# Side-chain swaps in a nanobody against a Sulfolobales protein

The target was a polymerase nucleotidyl transferase domain-containing protein from Sulfolobales.

Target sequence: MVKSKSAIESQKRMEELVRDTVYRLNERFPLREVYVFGSRARGDYKDTSDIDLIFVVDGMKDVGIIERMEAISPFIRGDVDFVVISPEEKEGHKLMKGARKVWGRGEGFLGLPVDRSD

Starting nanobody, numbered sequentially along the chain: QVQLVESGGGLVQAGGSLRLSCAASGNISRIYIVGWYRQTPGSQRELVATILISRSSDAGNTNYVDSVKGRFTISGDNAKNTVYLQMSSLKPEDTAVYYCNLFRRNRETGKLEDYWGQGTQVTVSS

Here is the predicted structure of the unmutated complex.
């Protein structure tokens, strides 16, 4: 399926939002990886869709899920919904099913899905 | 903006079971956390269990305090905007008022918000 021009441009705009978000979080937290889930991971997003992110952050193993959100939320701007997990929680985490890595420490940005085929 | 209604409490003998329900209505976010808390007179509310809800998935990650692990199960039904706490092998120590809480980030304001139900009494007799 070929996405509309509007949806492709929306995806590129979301890439910039993700880059800005990672930059801000890296200044304050030991961010290891970022994944996208939901419609933008599946490729069935619309130009009005939010982006759903999983932040994998070192040191969160014994931090409750609400406290994690309280710590991260001040640094999130724009149309981003998110959850925070520790590296130890990745395997078996239900939101990881179908999630796609979009950034990694030492790897840089890997891009958001663009549903084009030749 | 969000209203929560708990139900399912009551009197039960030790070893018995109850299922609590927390029905949410109003402007509900795409990602949110529902927690069950309990409180006895003279004490602070104590977290019992949490579930992370995503509107794109009916199943979410759960967490439990040690005192209820293996006896209580939290689950969600996104179609009904309802979260359940299945309580089994109940003990007199589980006697409390049980509250559900919905915690979310308001994307438009950036503010964290939580909403509380009115509570439902659970009484476990020996």
């Amino acid at each position: 399926m070929v996405k509309s021009k509007s949806a492709i441009e929306s995806q590129k705009r979301m890439e910039e939002l993700v880059r800005d978000t990672v930059y801000r979080l890296n200044e304050r937290f030991p961010l290891r990886e970022v994944y996208v889930f939901g419609s933008r991971a599946r490729g069935d997003y619309k130009d009005t869709s939010d982006i759903d992110l999983i932040f994998v952050v070192d040191g969160m193993k014994d931090v409750g899920i609400i406290e994690r959100m309280e710590a991260i939320s001040p640094f999130i701007r724009g149309d981003v919904d998110f959850v925070v997990i520790s590296p130890e929680e990745k395997e078996g985490h239900k939101l990881m099913k179908g999630a796609r890595k979009v950034w990694g420490r030492g790897e840089g940005f890997l891009g958001l899905p663009v549903d084009r085929s030749d | 903006q969000v209203q929560l209604v708990e139900s399912g409490g009551g009197l039960v003998q030790a070893g018995g079971s109850l299922r609590l329900s927390c029905a949410a209505s109003g402007n509900i976010s795409r990602i949110y956390i529902v927690g069950w808390y309990r409180q006895t007179p003279g004490s602070q509310r104590e977290l019992v269990a949490t579930i992370l809800i995503s509107r794109s998935s009916d199943a979410g990650n759960t967490n439990y305090v040690d005192s209820v692990k293996g006896r209580f199960t939290i689950s969600g039904d996104n179609a009904k905007n309802t979260v359940y706490l299945q309580m089994s092998s109940l003990k007199p120590e589980d006697t409390a008022v049980y509250y559900c809480n919905l915690f979310r980030r308001n994307r438009e304001t950036g503010k964290l918000e939580d909403y509380w139900g009115q509570g439902t009494q659970v009484t476990v007799s020996s």

All structures and outcomes below came from computational prediction, and none was measured in an assay.

## CDR3 and CDR1

With the R105K swap, predicted binding became much worse than in the starting design. R105, in the binder's CDR3, had hydrogen-bonded to target S73 and the backbone of I76 while resting against I76 and F82. The lysine variant could not be placed reliably on the target, suggesting that positive charge alone could not replace arginine's reach and branched hydrogen-bonding tip.

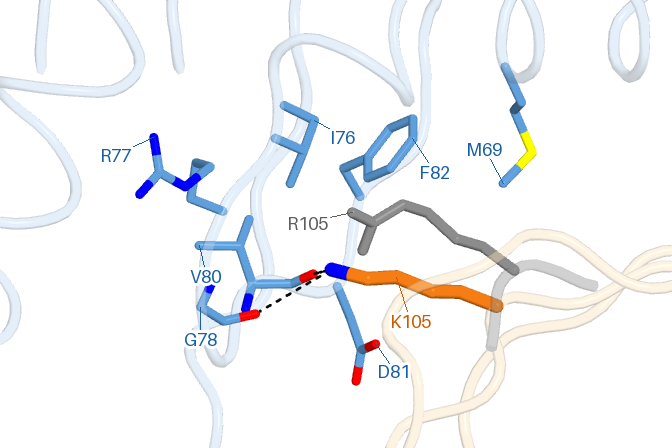
R105K near target I76, V80 and F82, with the old side chain gray, the new one orange and target residues blue. Dashes in these pictures mark polar contacts in a single prediction; the discussion ignores those that don't recur across predictions.

The model suggested that I31W greatly loosened binding. In CDR1, I31 had nestled against target F37, D81, F82 and V83. Tryptophan may have been too bulky for this site, although the model settled on no dependable arrangement that could show a clash.

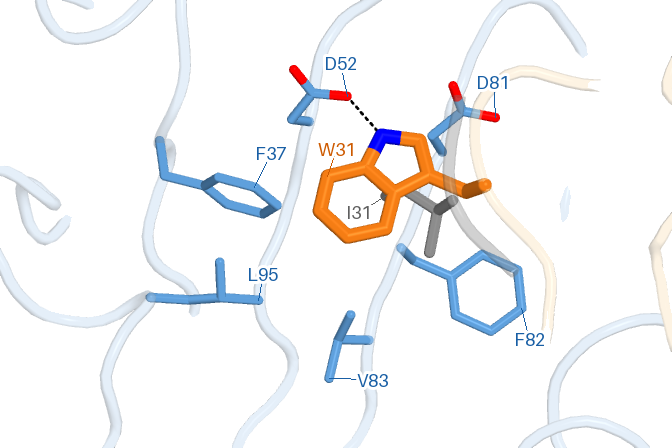
I31W beside target F37, D81, F82 and V83.

All told, the R105I variant was predicted to bind far more weakly, and its position on the target was uncertain. Isoleucine offered a nonpolar surface for target I76 and F82, but its side chain could not form arginine's hydrogen bonds.

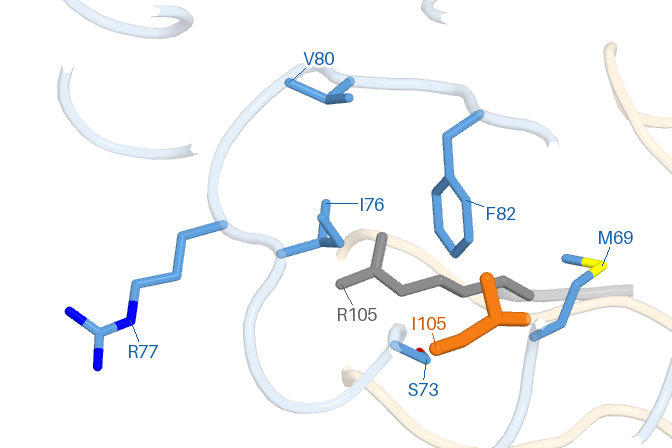
R105I laid onto the earlier design's pose, near target S73, I76 and F82.

According to the prediction, L52I with R105Y made the binder much worse at holding the target. L52, in CDR2, had lain against target I65 and V83. No trustworthy complex emerged. The earlier results made the loss of R105 the likelier cause, but this design did not separate the swaps.

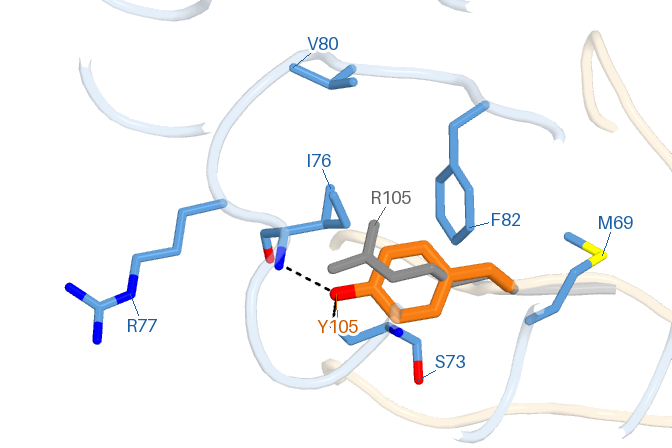
The R105Y swap near target S73, I76 and F82.

The modeled interaction suffered badly with L112P. This CDR3 leucine had leaned on E70 and S73 in a target helix, and the variant had no well-defined placement. Proline shortens the side chain and constrains the backbone, and either could have disturbed the loop.

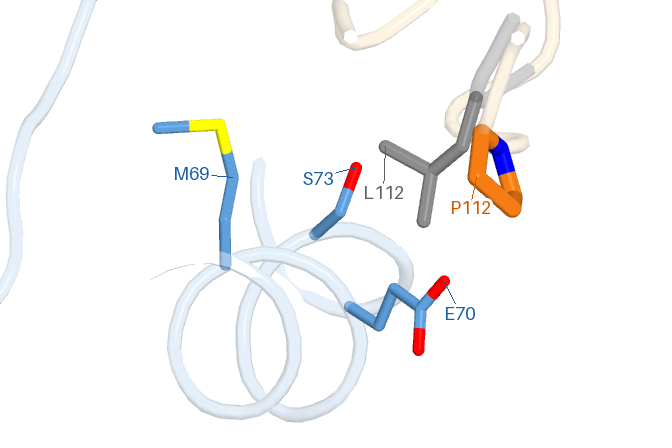
L112P facing target M69, E70 and S73.

R107P was predicted to be highly detrimental to binding. R107, also in CDR3, had formed salt bridges with D50 and D79 in the target's loops. The variant could not be positioned with confidence, plausibly because proline removed the charge that complemented this acidic patch and also stiffened the backbone.

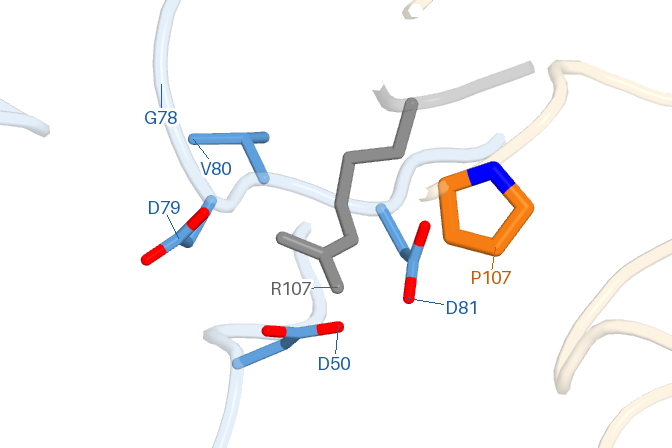
R107P laid onto the earlier design's pose, near target D50, D79 and D81.

With F103I, predicted binding improved, and this variant became the working design. F103, in CDR3, had touched target I66 and M69, whereas isoleucine touched only I66. Binder R105 gained a hydrogen bond to the backbone of target S73, R107 gained a salt bridge to D81, and L112 shifted its contact from S73 to M69. Binder I31 lost touch with target F37. The smaller side chain may have let CDR3 settle more closely.

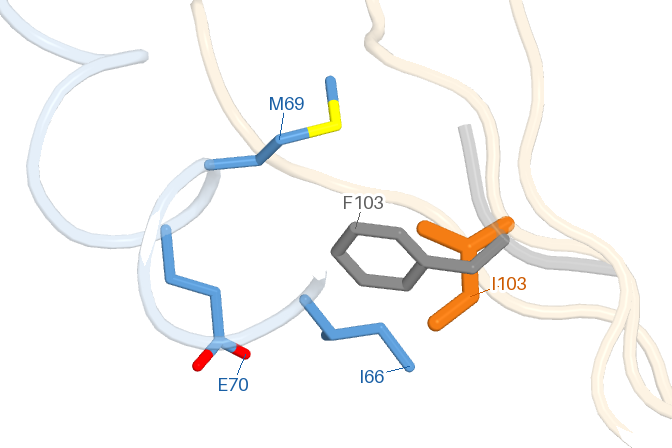
F103I beside target I66, M69 and E70.

The model suggested that I31V with R105L greatly loosened binding relative to the new working design, leaving no credible arrangement of the complex. Valine trimmed the side chain facing target D81, F82 and V83, while leucine could not supply the hydrogen bonds to S73 and I76. Their separate effects were unresolved.

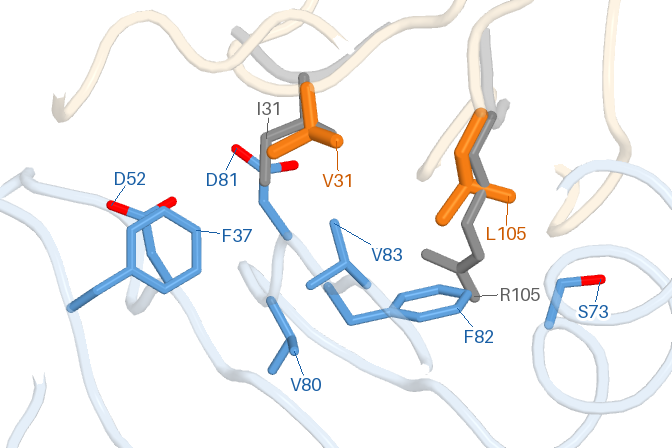
I31V and R105L among target S73, D81, F82 and V83.

Overall, the L112T variant was predicted to bind more weakly. Threonine kept contact with target E70 and added a hydrogen bond to it, but no longer reached M69. The new polar contact apparently did not repay the loss of leucine's nonpolar packing.

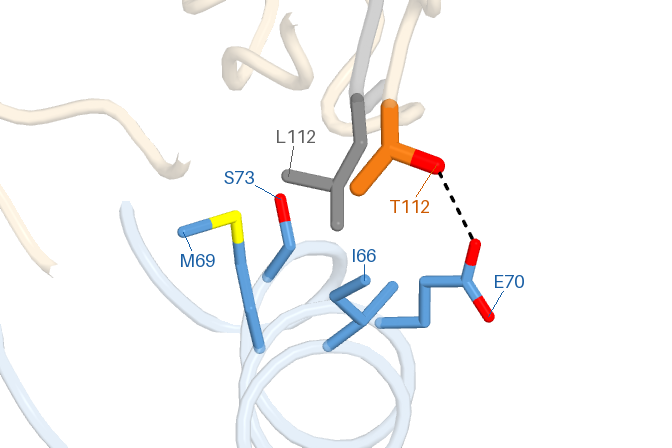
L112T near target M69, E70 and S73.

## CDR2 and CDR3

According to the prediction, S56R with A59G left the binder about as good at holding the target as before, and neither CDR2 swap was kept. S56 had hydrogen-bonded to target D52 and, through its backbone, to R42. Arginine instead formed a salt bridge with D52 and touched G38, but sat near the like charge of R42.

Glycine at binder position 59 gave up most of alanine's contact with target K94. Binder T50 reached target I66, and the framework residue N61 gained contact with I65 and a hydrogen bond to E89 while losing its bond to the K94 backbone. These gains and losses may have canceled.

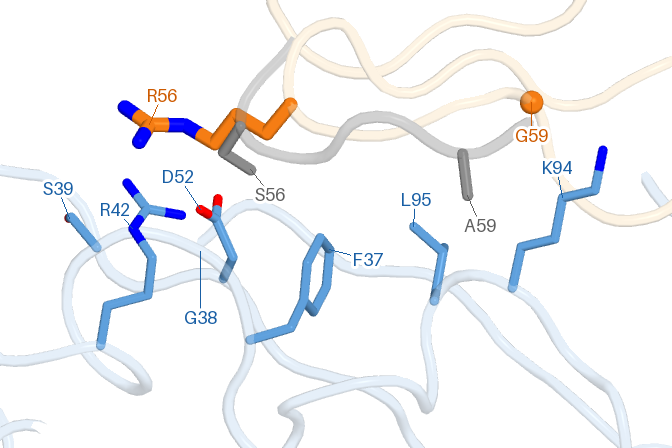
S56R and A59G near target G38, R42, D52 and K94.

The predicted interaction suffered severely with R105Y and G110F, and the model found no convincing placement. Both CDR3 residues had hydrogen-bonded to target S73, G110 through its backbone. Phenylalanine may have crowded that close approach, but losing R105 could have accounted for the result by itself.

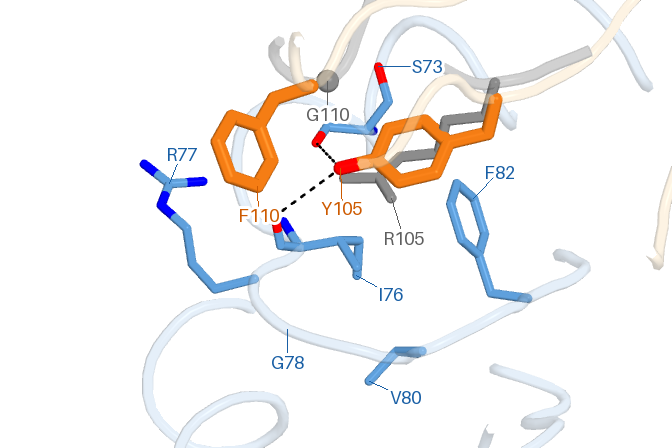
R105Y and G110F near target S73, I76 and F82.

D58N was predicted to benefit binding and was carried into the working design. Neither residue at this CDR2 position made a persistent target contact. Binder R30 gained packing against target D50, and A59 lost its contact with K94. These shifts did not clearly explain the gain, though removing a negative charge may have helped against a site rich in aspartates.

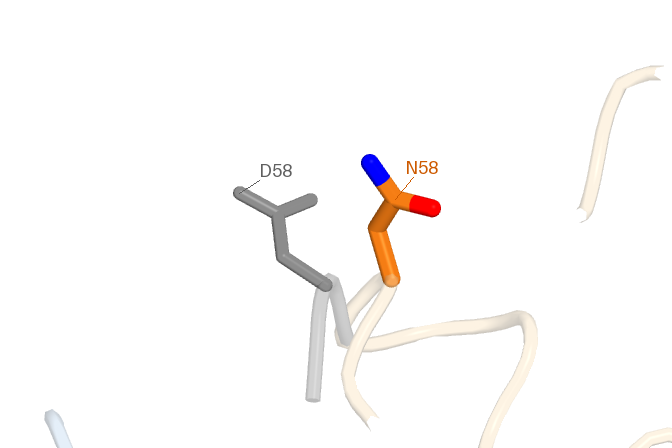
D58N, with no target residue close enough to be drawn.

With L112W, predicted binding became much worse. Tryptophan touched target M69 and E70 just as leucine had, so the contacts alone gave no explanation. Alongside the proline and threonine results, this suggested that the helix face suited leucine's particular size and shape.

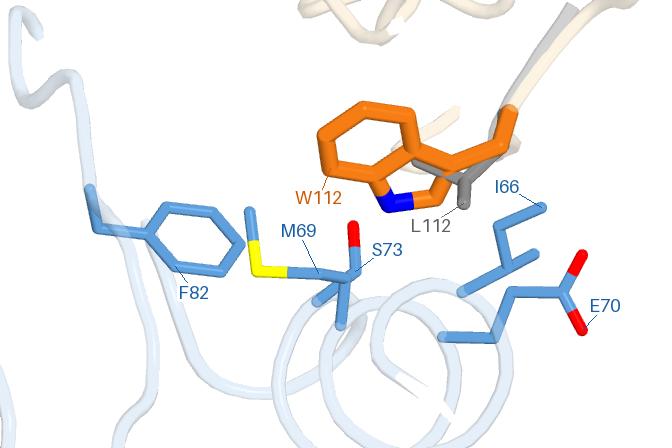
L112W beside target M69, E70 and S73.

The modeled complex suggested that I103L loosened binding. Both isomers touched target I66, but contacts shifted elsewhere. Binder I33, A59 and N63 gained packing against target I66, K94 and I65, respectively. Binder S54 left target L95, while S56 and N61 lost their hydrogen bonds to R42 and the K94 backbone. Isoleucine's branching close to the backbone may have seated the binder more favorably than leucine or phenylalanine did.

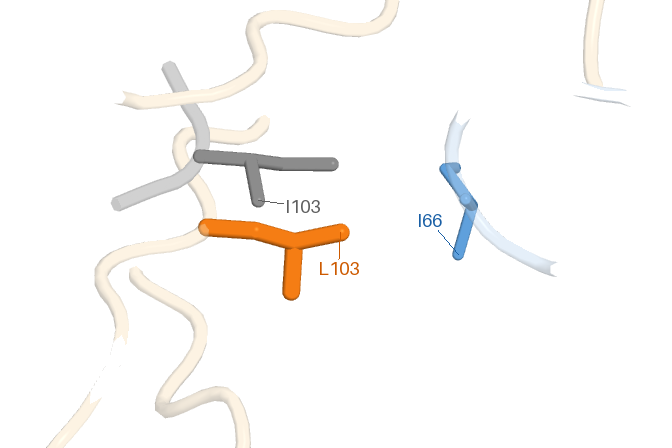
I103L next to target I66.

Taken as a whole, the S56N variant was predicted to bind more weakly. Asparagine preserved serine's hydrogen bonds with target R42 and D52, while binder S54 lost contact with target L95 and A59 regained K94. A small displacement of CDR2 was possible, but the contacts offered no clear cause.

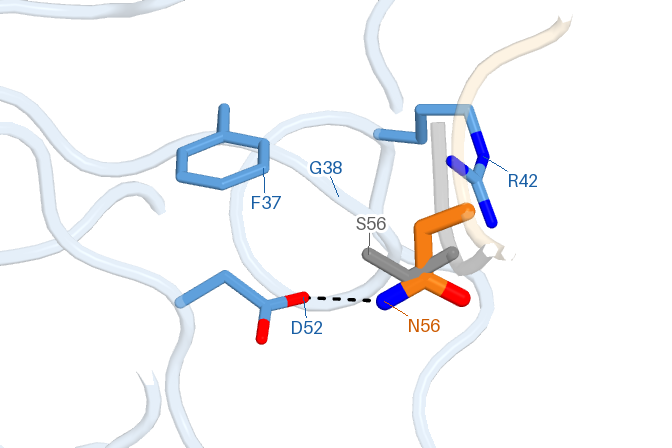
S56N among target F37, G38, R42 and D52.

According to the prediction, L52I with S57A made the binder better at holding the target, and both swaps entered the working design. Isoleucine retained leucine's contacts with target I65 and V83. S57 had only grazed target F37, R42 and L95, whereas alanine rested against F37. A methyl group suits an aromatic neighbor, but neither swap was tested alone, so the gain belonged to the pair.

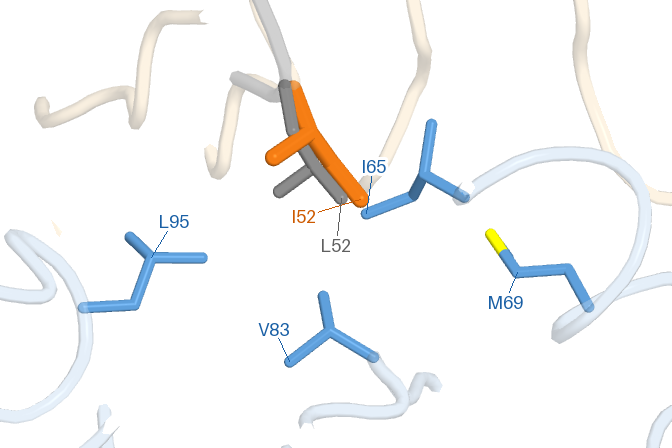
The L52I swap near target I65, V83 and L95.

The modeled interaction suffered greatly with R105L. Leucine kept contact with target F82 but lost the hydrogen bonds and packing with S73 and I76. Binder R107 also lost its salt bridge to target D79. Arginine at 105 therefore appeared both to grip the target and to help position the neighboring part of CDR3.

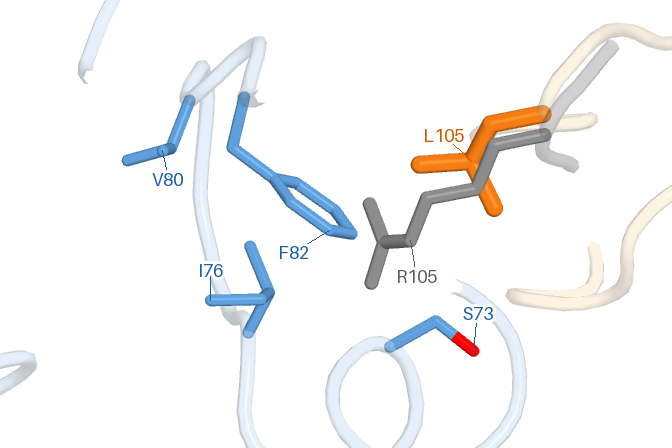
R105L near target S73, I76 and F82.

Applied together, I52V and A59F were predicted to be strongly detrimental. Valine still touched target I65 but no longer reached V83. Alanine at binder position 59 had only brushed target L95, and the larger phenylalanine merely skimmed K94 and L95. Binder S54 and N61 also lost packing against target F37 and K94, respectively. Either swap, or both, could have unsettled CDR2.

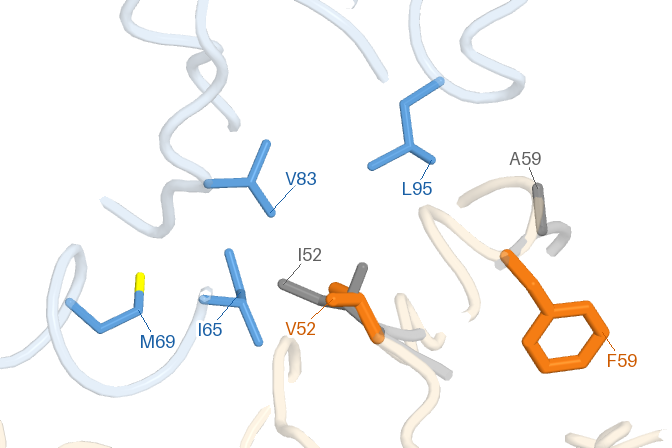
I52V and A59F near target I65, V83 and L95.

## The complete interface

The best design carried L52I, S57A, D58N and F103I. It was predicted to bind far better than the starting nanobody, and its interface was modeled with confidence.

Final sequence: QVQLVESGGGLVQAGGSLRLSCAASGNISRIYIVGWYRQTPGSQRELVATIIISRSANAGNTNYVDSVKGRFTISGDNAKNTVYLQMSSLKPEDTAVYYCNLIRRNRETGKLEDYWGQGTQVTVSS

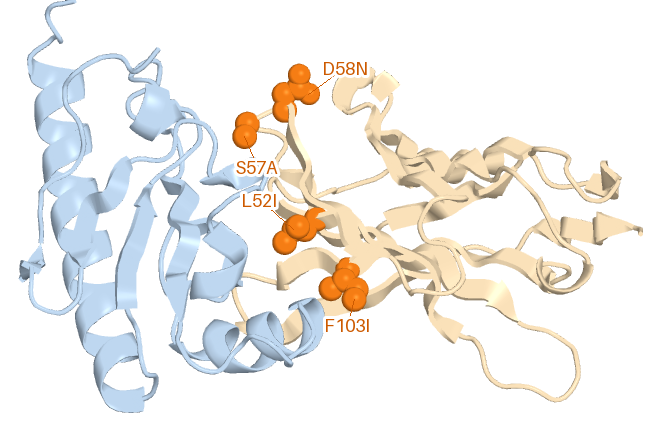
The whole final complex, with the target pale blue, the binder pale orange and side chains that differ from the start as orange spheres.

The predictions favored arginine at binder position 105, where it combined hydrogen bonds to target S73 and I76 with packing against F82. Every design that replaced it fared far worse, even with lysine. Binder R30 and R107 supplied positive charge to the acidic patch of target D50, D52, D79 and D81, although R30 was never varied and R107 was tested only against proline.

On the nonpolar surfaces, the predictions favored medium-sized aliphatic side chains of specific shape. These were binder I103 against target I66, L112 against M69 and E70, I31 against F82 and V83, and I52 against I65 and V83. The untested binder residues I33 and N61 added contacts with target I65 and with H93 and K94, respectively.

In CDR2, the favored design had small residues at the interface, with S54 and A57 against target F37 and S56 hydrogen-bonded to R42 and D52. Neutral asparagine was preferred to aspartate at position 58. The predictions argued against tryptophan at 31 or 112, proline at 107 or 112, threonine at 112, leucine at 103 and asparagine at 56. Valine at 31 or 52 and phenylalanine at 59 or 110 appeared only in poorly performing pairs, so their individual costs remained unknown.